# Editing a minibinder against an archaeal DUF424 domain-containing protein

Target sequence: MNMRKWGRCVLLATCDAELLGKILREGKIVFEVREEFFKGSKVSVDEAIDLMKQSTIVNMVGQNIVGKAIERGLIHPEAVLRISGVPHAQIVKM

Starting minibinder, 91 residues: NEEERERRLIRERIKAVAAKISLLGATGSKQAARDLIKEVKKSIKEVKDPEFKEVLKRILKEAKKIEKQPYFTWEEVEVPMKILVNWWNKQ

Co-folded model of the target and the binder:
């Protein structure tokens, strides 16, 4: 996961570890899981969920992290975009 | 009242623009840059607050620069994000 701060704004970028650096393709859609955006500290899914609660903007990719976020009520299943079967979701609390 | 409706609109535009900038950073794609440009243009038309309009115009200028590049890094995407966040932090 990667965390960036500007004053009181906190951006959390997190993905399932196996997705780092991968390019997800579906038709014309190309989603690169860019290491410069997502790579940082390795944390458990539960730790990432706790940090989402404290974050202003969350960008998350992968079945493990997105599935847990849904389970914990942090995002609605209807807000999830899938690219090549891989779920992506964002939370914005601004 | 009119003032409260404008504040709610501005919050919704901030959220929509922030989400598109974050997506641009995550994907690095020209389509994400085009989507951000479209969202910012929509927001400029909708909001009435002149200070926020000017913030949105600065974001638009940066988004267009990014869209024209064959490759861009998070450091370039961070520029429009900081513009938005700096204004938001003062509210």
């Amino acid at each position: 996961m990667n965390m960036r701060k500007w004053g009181r704004c906190v951006l959390l970028a997190t993905c399932d570890a196996e997705l780092l650096g991968k390019i997800l393709r579906e038709g014309k859609i190309v989603f690169e899981v860019r290491e410069e955006f997502f790579k940082g500290s390795k944390v458990s899914v539960d730790e990432a969920i706790d940090l989402m609660k404290q974050s202003t903007i969350v960008n998350m990719v992968g079945q493990n992290i997105v599935g847990k976020a849904i389970e914990r009520g942090l995002i609605h299943p209807e807000a999830v975009l899938r690219i090549s079967g891989v779920p992506h979701a964002q939370i914005v609390k601004m | 009242n009119e003032e409260e409706r404008e504040r709610r609109l501005i919050r919704e535009r901030i959220k929509a623009v922030a989400a598109k900038i974050s997506l641009l950073g995550a994907t690095g794609s020209k389509q994400a840059a085009r989507d951000l440009i479209k969202e910012v243009k929509k927001s400029i038309k909708e909001v009435k607050d002149p200070e926020f309009k000017e913030v949105l115009k600065r974001i638009l200028k940066e988004a267009k620069k990014i869209e024209k590049q064959p490759y861009f890094t998070w450091e370039e995407v961070e520029v429009p994000m900081k513009i938005l966040v700096n204004w938001w932090n003062k509210q």

The target site is built mostly from strands, with adjoining loops and a helical stretch carrying Glu36, Phe37 and Phe38. The binder's first helix runs from target Met94 and Val92, past Gln90 and Asn59, to Phe31 and Arg34. Its fourth helix covers target Trp6, Arg8, Cys9 and Leu11.

All structures here are predicted, and each effect comes from a computed interface score rather than a measurement. Each candidate edits the best binder so far, called the baseline.

## 1. Ala26Leu and Trp74Gln

Together, Ala26Leu and Trp74Gln rank far worse than the starting design. Binder Trp74, on the fourth helix, lies against target Arg4, Trp6, Leu11 and Phe37. Glutamine keeps the backbone hydrogen bond to target Glu36 but gives up the first three of those contacts. On the first helix, Leu26 trades target Phe37 for Phe31, Asn59 and His88. Lost aromatic packing or crowding at 26 could be responsible.

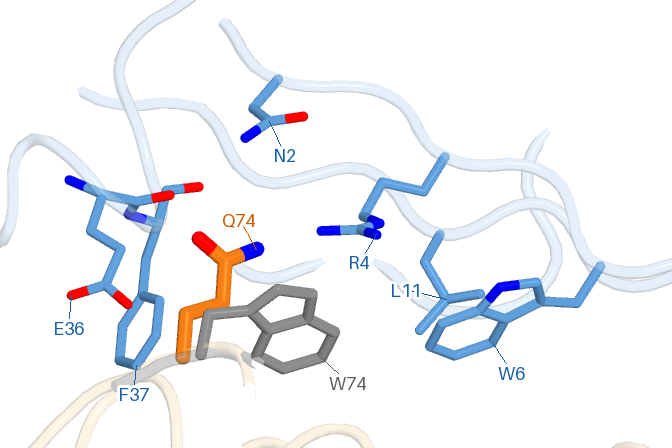
Trp74Gln near target Trp6, Leu11 and Phe37, with the old side chain gray, the new one orange and target residues blue. The close-ups each come from a single predicted structure, whose polar contacts are dashed; the text follows the consensus of the predictions, so the two can differ.

## 2. Lys15Phe and Glu78Lys

The candidate with Lys15Phe and Glu78Lys is far inferior by the score. On the first helix, Phe15 extends lysine's contact with target Val92 to Thr56, Lys93 and Met94. On the fourth, Lys78 loses glutamate's packing and hydrogen bond with target Trp6. A positive charge near target Arg4 may be unwelcome, though either edit could carry the cost.

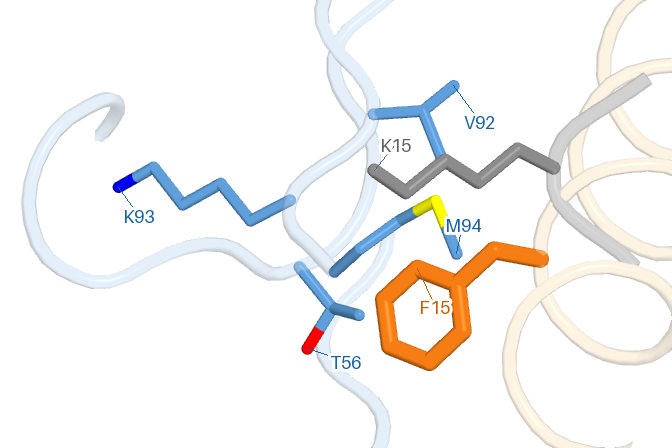
Lys15Phe beside target Thr56, Val92, Lys93 and Met94.

## 3. Ala19Ser, Ser22Tyr and Glu78Leu

Combining Ala19Ser, Ser22Tyr and Glu78Leu gives a far worse rank. In the first helix, Ser22 hydrogen-bonds to target Asn59 and Gln90. Tyrosine drops those bonds and reaches toward target Leu11, Phe37 and Ile57, while binder Trp74 loses target Trp6 and Leu11, suggesting that the rings compete for room. Ser19 adds a bond to target Gln90 and Leu78 loses one to target Trp6, so the cause is not isolated.

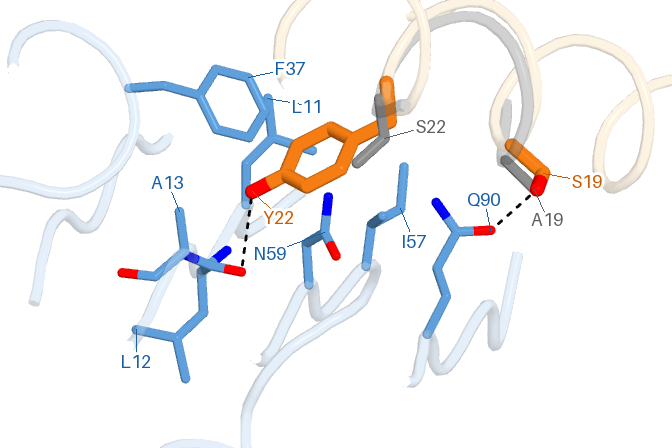
Ser22Tyr and Ala19Ser with target Leu11, Phe37, Ile57, Asn59 and Gln90.

## 4. Ile14Met, Thr27Ser and Glu76Gln

With Ile14Met, Thr27Ser and Glu76Gln, the design ranks better, and all three enter the baseline. In the first helix, Met14 still meets target Met94 and Ser27 still meets target Phe31. Position 76, in the fourth, has no consistent partner before or after. A flexible methionine or smaller serine might fit more easily, but these unchanged contacts do not explain the gain.

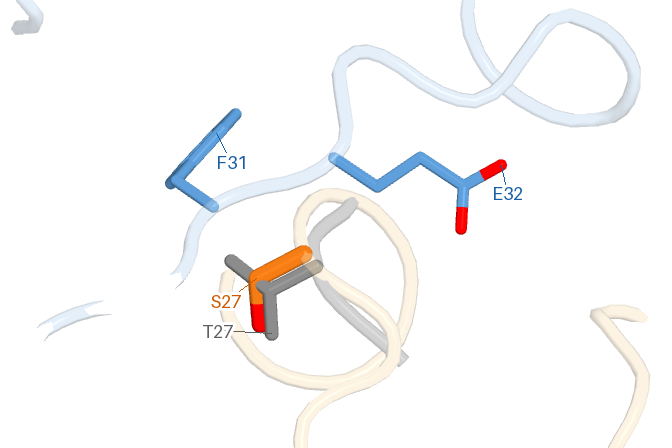
Thr27Ser beside target Phe31 and Glu32.

## 5. Gly25Glu

On its own, Gly25Glu ranks worse. The glutamate, near the end of the first helix, keeps the backbone bond to target Arg34, forms a salt bridge with target Arg4 and touches target Phe37. However, binder Ser22, Phe72 and Trp74 lose contacts with target Gln90, Arg34 and Trp6, respectively. Making room for a side chain here seems to cost more than the salt bridge returns.

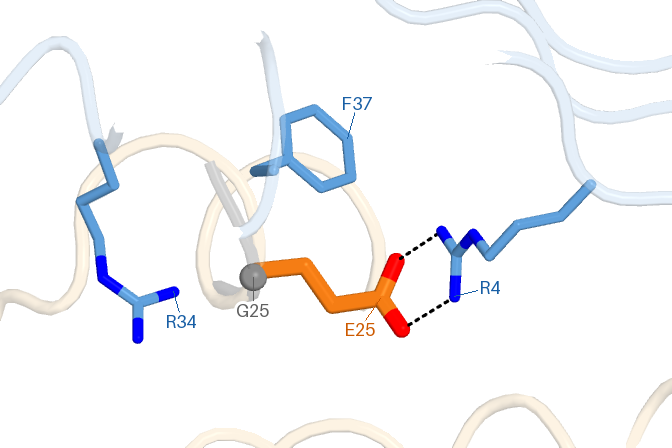
Gly25Glu with target Arg4, Arg34 and Phe37.

## 6. Trp88Tyr

Trp88Tyr is superior by the score and is carried forward. At the end of the fourth helix, both residues rest against target Arg8, Cys9, Thr56 and Met94 and make a backbone bond to that arginine. The smaller ring may sit more comfortably in this patch, although the contacts show no difference.

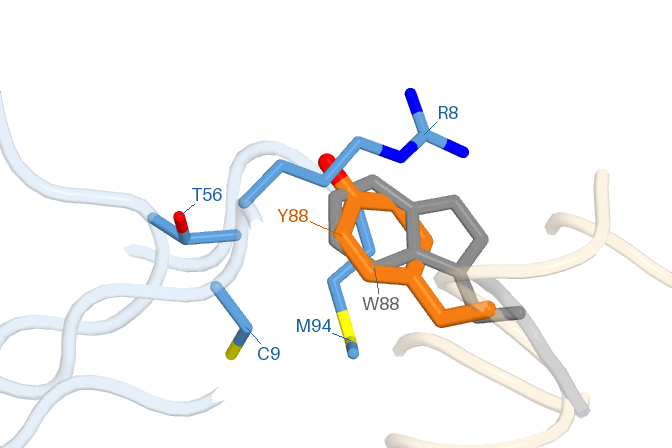
Trp88Tyr among target Arg8, Cys9, Thr56 and Met94.

## 7. Pro50Lys and Val55Thr

Pro50Lys with Val55Thr leaves the rank about the same, and the baseline stands. Both lie in the third helix, with no consistent target contact in either form. Binder Arg11 picks up a contact with target Met94, without evident benefit.

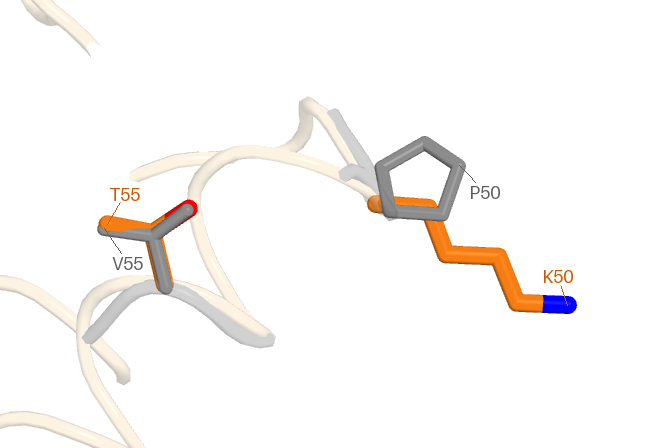
Pro50Lys and Val55Thr, with no target residue close enough to draw.

## 8. Leu24Ala and Ala26Gly

The pair Leu24Ala and Ala26Gly ranks better, giving a new baseline. Position 24 only grazes target Arg34 either way. Gly26 exchanges alanine's contacts with target Phe37 and Phe38 for a main-chain hydrogen bond to the backbone of target Arg34. Binder Tyr88 also gains a bond to target Arg8, while Glu78 loses its bond to target Trp6. Removing the methyl plausibly lets the backbones approach, though Ala24 may contribute.

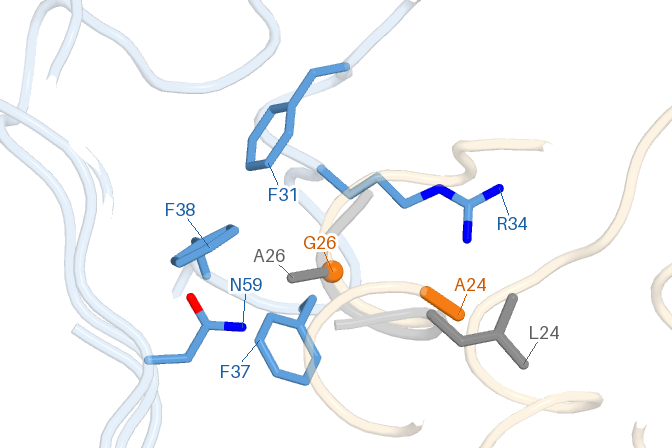
Ala26Gly and Leu24Ala near target Phe31, Arg34, Phe37 and Phe38.

## 9. Gly28Gln and Val85Ala

By the score, Gly28Gln with Val85Ala is inferior. Gln28, in the loop after the first helix, turns a glancing contact with target Arg34 into a hydrogen bond, but binder Gly26 and Ser27 lose their backbone pairing with target Arg34 and Glu32. Ala85 still meets target Trp6 and Cys9, with less hydrophobic surface to offer. Either change could account for the decline.

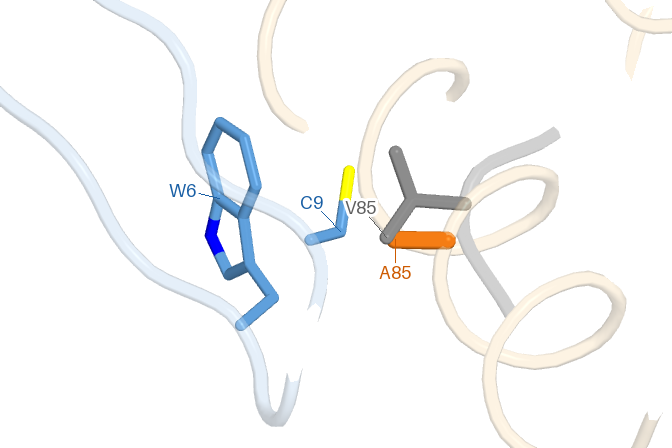
Val85Ala beside target Trp6 and Cys9.

## 10. Lys15Arg and Ala18Arg

Introducing Lys15Arg and Ala18Arg makes the design rank far worse. Arg15 keeps lysine's contacts with target Val92 and Met94. Where Ala18 only skimmed the surface, arginine presses against target Ile57 and bonds to the backbone of target Lys93. Binder Met14, Leu23 and Gly26 all lose contacts, as though the added bulk shifts the first helix.

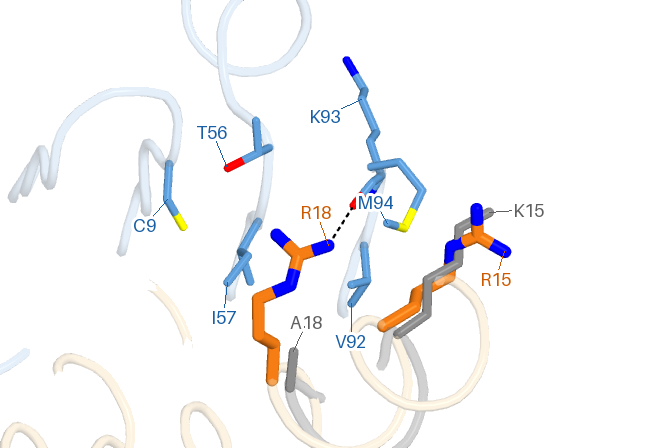
Ala18Arg and Lys15Arg with target Ile57, Val92, Lys93 and Met94.

## 11. Tyr71Phe and Gln91His

Tyr71Phe plus Gln91His ranks about level with the baseline and is not kept. Loop residue 71 loses a faint contact with target Glu36, and terminal residue 91 brushes target Arg8 in both forms. Binder Tyr88 loses its side-chain bond to that arginine, which suggests the bond is dispensable.

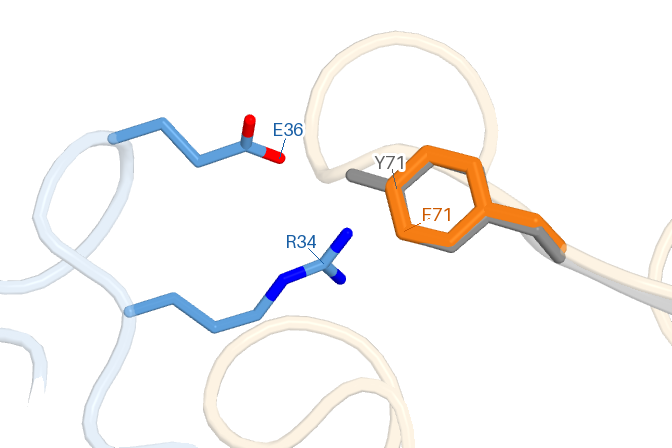
Tyr71Phe near target Arg34 and Glu36.

## 12. Tyr71Phe

Taken alone, Tyr71Phe is about equivalent by the score, so the baseline keeps tyrosine. Its light contacts with target Arg34 and Glu36 disappear with phenylalanine, implying that the hydroxyl contributes little.

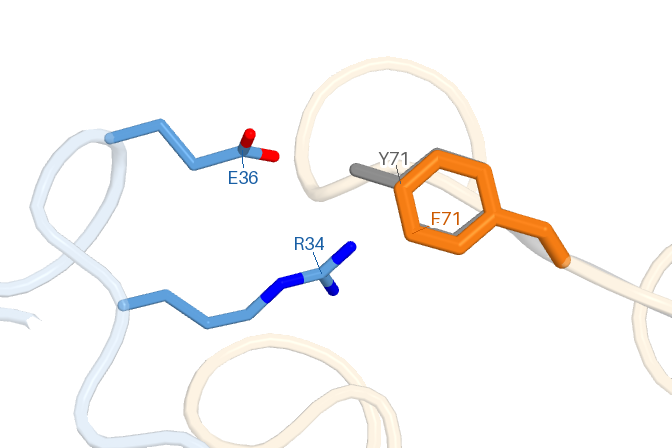
The single edit Tyr71Phe, with target Arg34 and Glu36.

## 13. Ile10Val and Tyr71Ser

The rank is essentially unchanged with Ile10Val and Tyr71Ser, and neither is retained. Position 10, in the first helix, has no regular target partner, and Ser71 lets go of target Arg34 and Glu36. Even the ring at 71 appears optional.

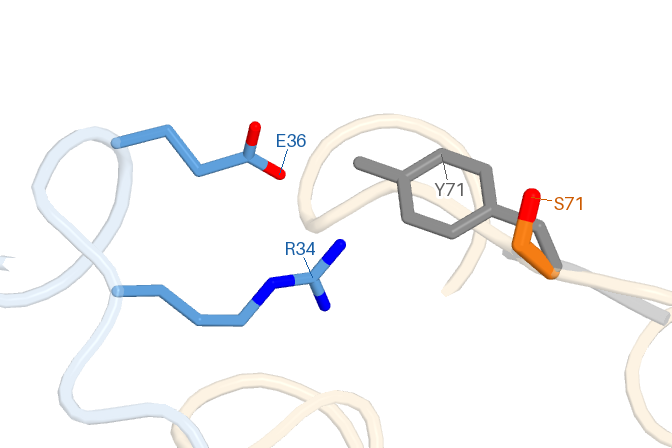
Tyr71Ser near target Arg34 and Glu36.

## 14. Met14Val and Gly25Gln

Met14Val together with Gly25Gln ranks far worse. Val14 still touches target Met94. Gln25 reaches target Phe37, but binder Gly26 loses its bond to target Arg34, and Trp74 parts from target Trp6 and Leu11. The resemblance to Gly25Glu points to bulk at 25 rather than charge, although valine may add to the penalty.

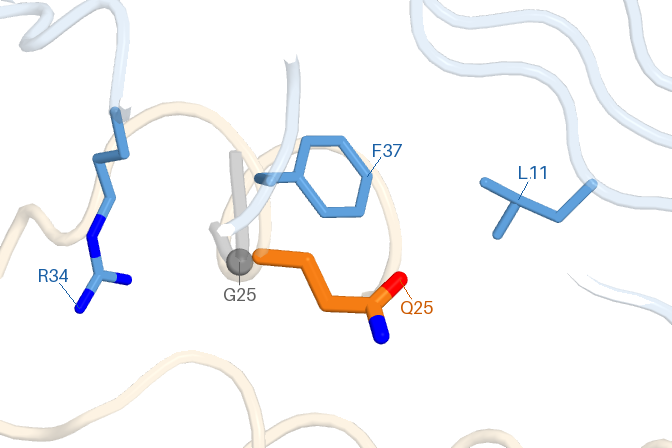
Gly25Gln with target Leu11, Arg34 and Phe37.

## 15. Phe72Met

Phe72Met is inferior to the baseline by the score. This loop residue bonds to target Arg34 through its backbone in both forms, and binder Glu78 regains its bond to target Trp6. The contacts do not explain the decline; perhaps the ring supports the loop leading to binder Trp74.

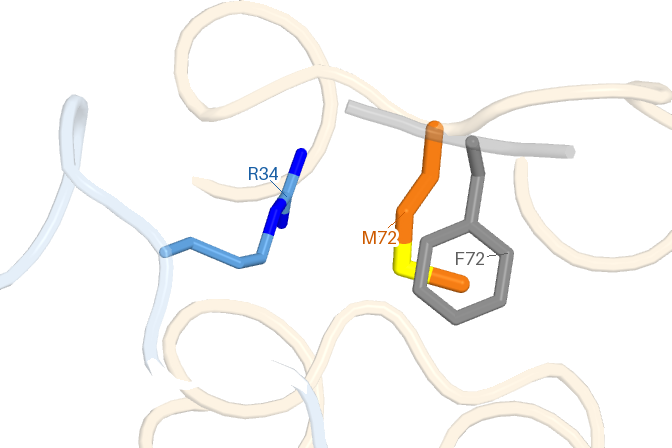
Phe72Met beside target Arg34.

## 16. Leu23Phe

Leu23Phe ranks on a par with the baseline, which stays in place. From the first helix, phenylalanine keeps leucine's contact with target Phe31 and also reaches target Leu81 and His88. Covering more surface here brings no clear predicted advantage.

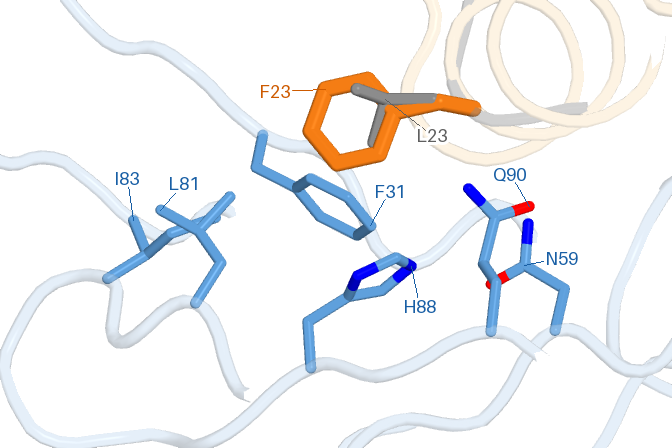
Leu23Phe with target Phe31, Leu81 and His88.

## 17. Tyr71Lys

Tyr71Lys makes no real difference to the rank and is not adopted. Lysine loses tyrosine's marginal contacts and forms no lasting salt bridge with nearby target Glu36. The side-chain bond from binder Tyr88 to target Arg8 again goes without apparent cost.

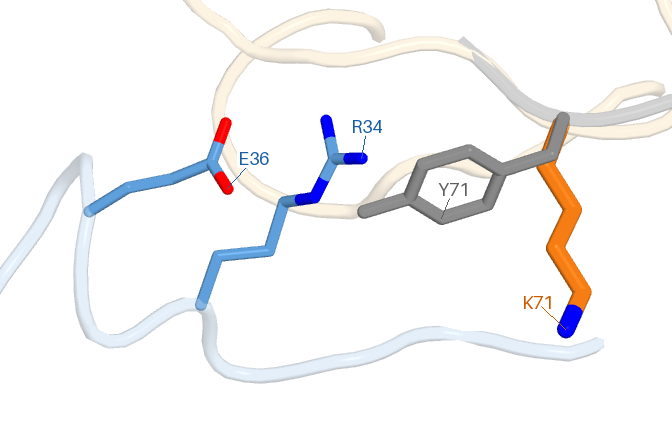
Tyr71Lys near target Arg34 and Glu36.

## 18. Glu78Tyr and Asn89Tyr

The combination of Glu78Tyr and Asn89Tyr is far inferior by the score. Tyr78 stays against target Trp6. Asn89, late in the fourth helix, bonds to the backbone of target Trp6 and Arg8, whereas tyrosine keeps only the latter bond and leans on target Arg8 and Cys9. Binder Gly26 and Tyr88 also lose backbone bonds to the target. One or both rings may disturb how the binder sits.

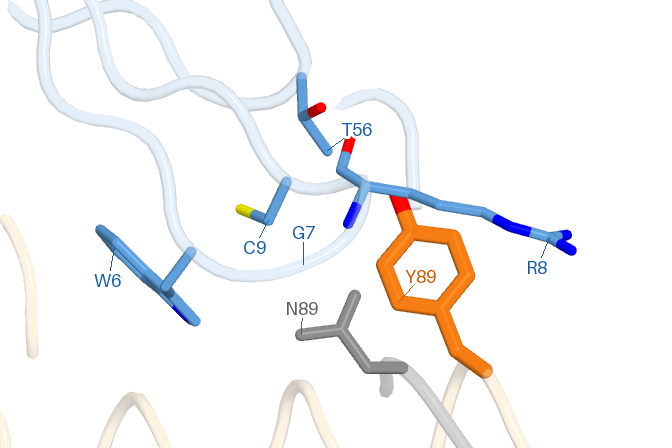
Asn89Tyr beside target Trp6, Gly7, Arg8 and Cys9.

## 19. Lys15Ser, Ala18Asn and Asn89Asp

A candidate carrying Lys15Ser, Ala18Asn and Asn89Asp ranks far worse. Ser15 largely withdraws from target Val92 and Met94, while Asn18 fills in against them and target Ile57. Asp89 gains a salt bridge with target Arg8 but loses the bond to the backbone of target Trp6, plausibly because it lacks asparagine's donor group. Binder Trp74 and Met81 also lose packing, and no single edit can be blamed.

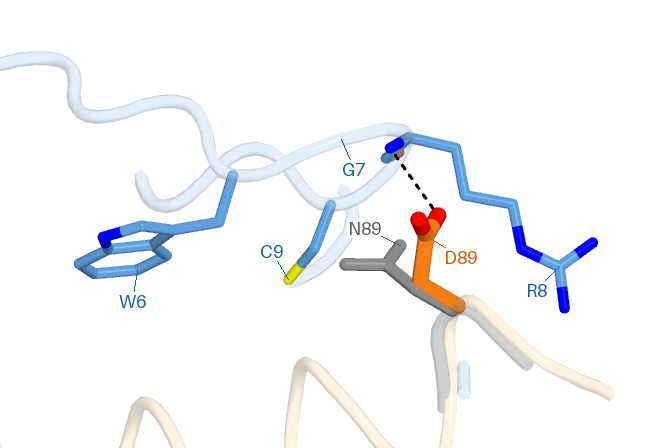
Asn89Asp beside target Trp6, Gly7, Arg8 and Cys9.

## The best design and what the predictions favor

Candidate 8 is the overall best and ranks far better than the start. It carries Ile14Met, Leu24Ala, Ala26Gly, Thr27Ser, Glu76Gln and Trp88Tyr.

Final sequence: NEEERERRLIRERMKAVAAKISLAGGSGSKQAARDLIKEVKKSIKEVKDPEFKEVLKRILKEAKKIEKQPYFTWEQVEVPMKILVNWYNKQ

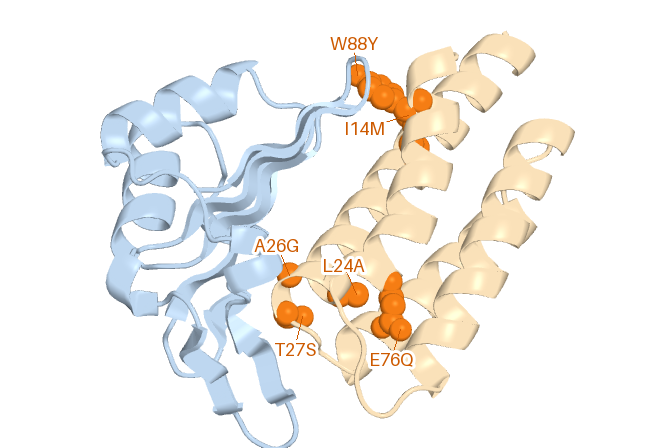
The final complex, with the target pale blue, the binder pale orange and side chains that differ from the start as orange spheres.

The predictions favor a first helix that lies close to the target on small residues. Binder Gly25, Gly26 and Ser27 offer their backbones to target Arg34 and Glu32, Ala19 and Ser22 supply hydrogen bonds around target Gln90 and Asn59, and Ala18 leaves room. Longer side chains belong at 14 and 15, over the target's Met94 and Val92 patch, and a hydrophobic one at 23, against target Phe31.

On the fourth helix, they favor a broad aromatic Trp74 across target Trp6, Leu11 and Phe37, with Phe72 retained in the preceding loop. Binder Glu78, Met81, Lys82 and Val85 surround target Trp6. Tyrosine is preferred to tryptophan at 88, and a compact amide at 89 suits the backbone of target Trp6 and Arg8.

The clearest thing to avoid is added bulk at binder position 25. Larger residues at 18, 22 and 26, and replacements at 15, 74, 78 and 89, also fare poorly, though only tested alongside other edits. Position 71 tolerates varied side chains. A new salt bridge or wider contact is unlikely to improve predicted binding if it disturbs the backbone pairing or the seating of binder Trp74.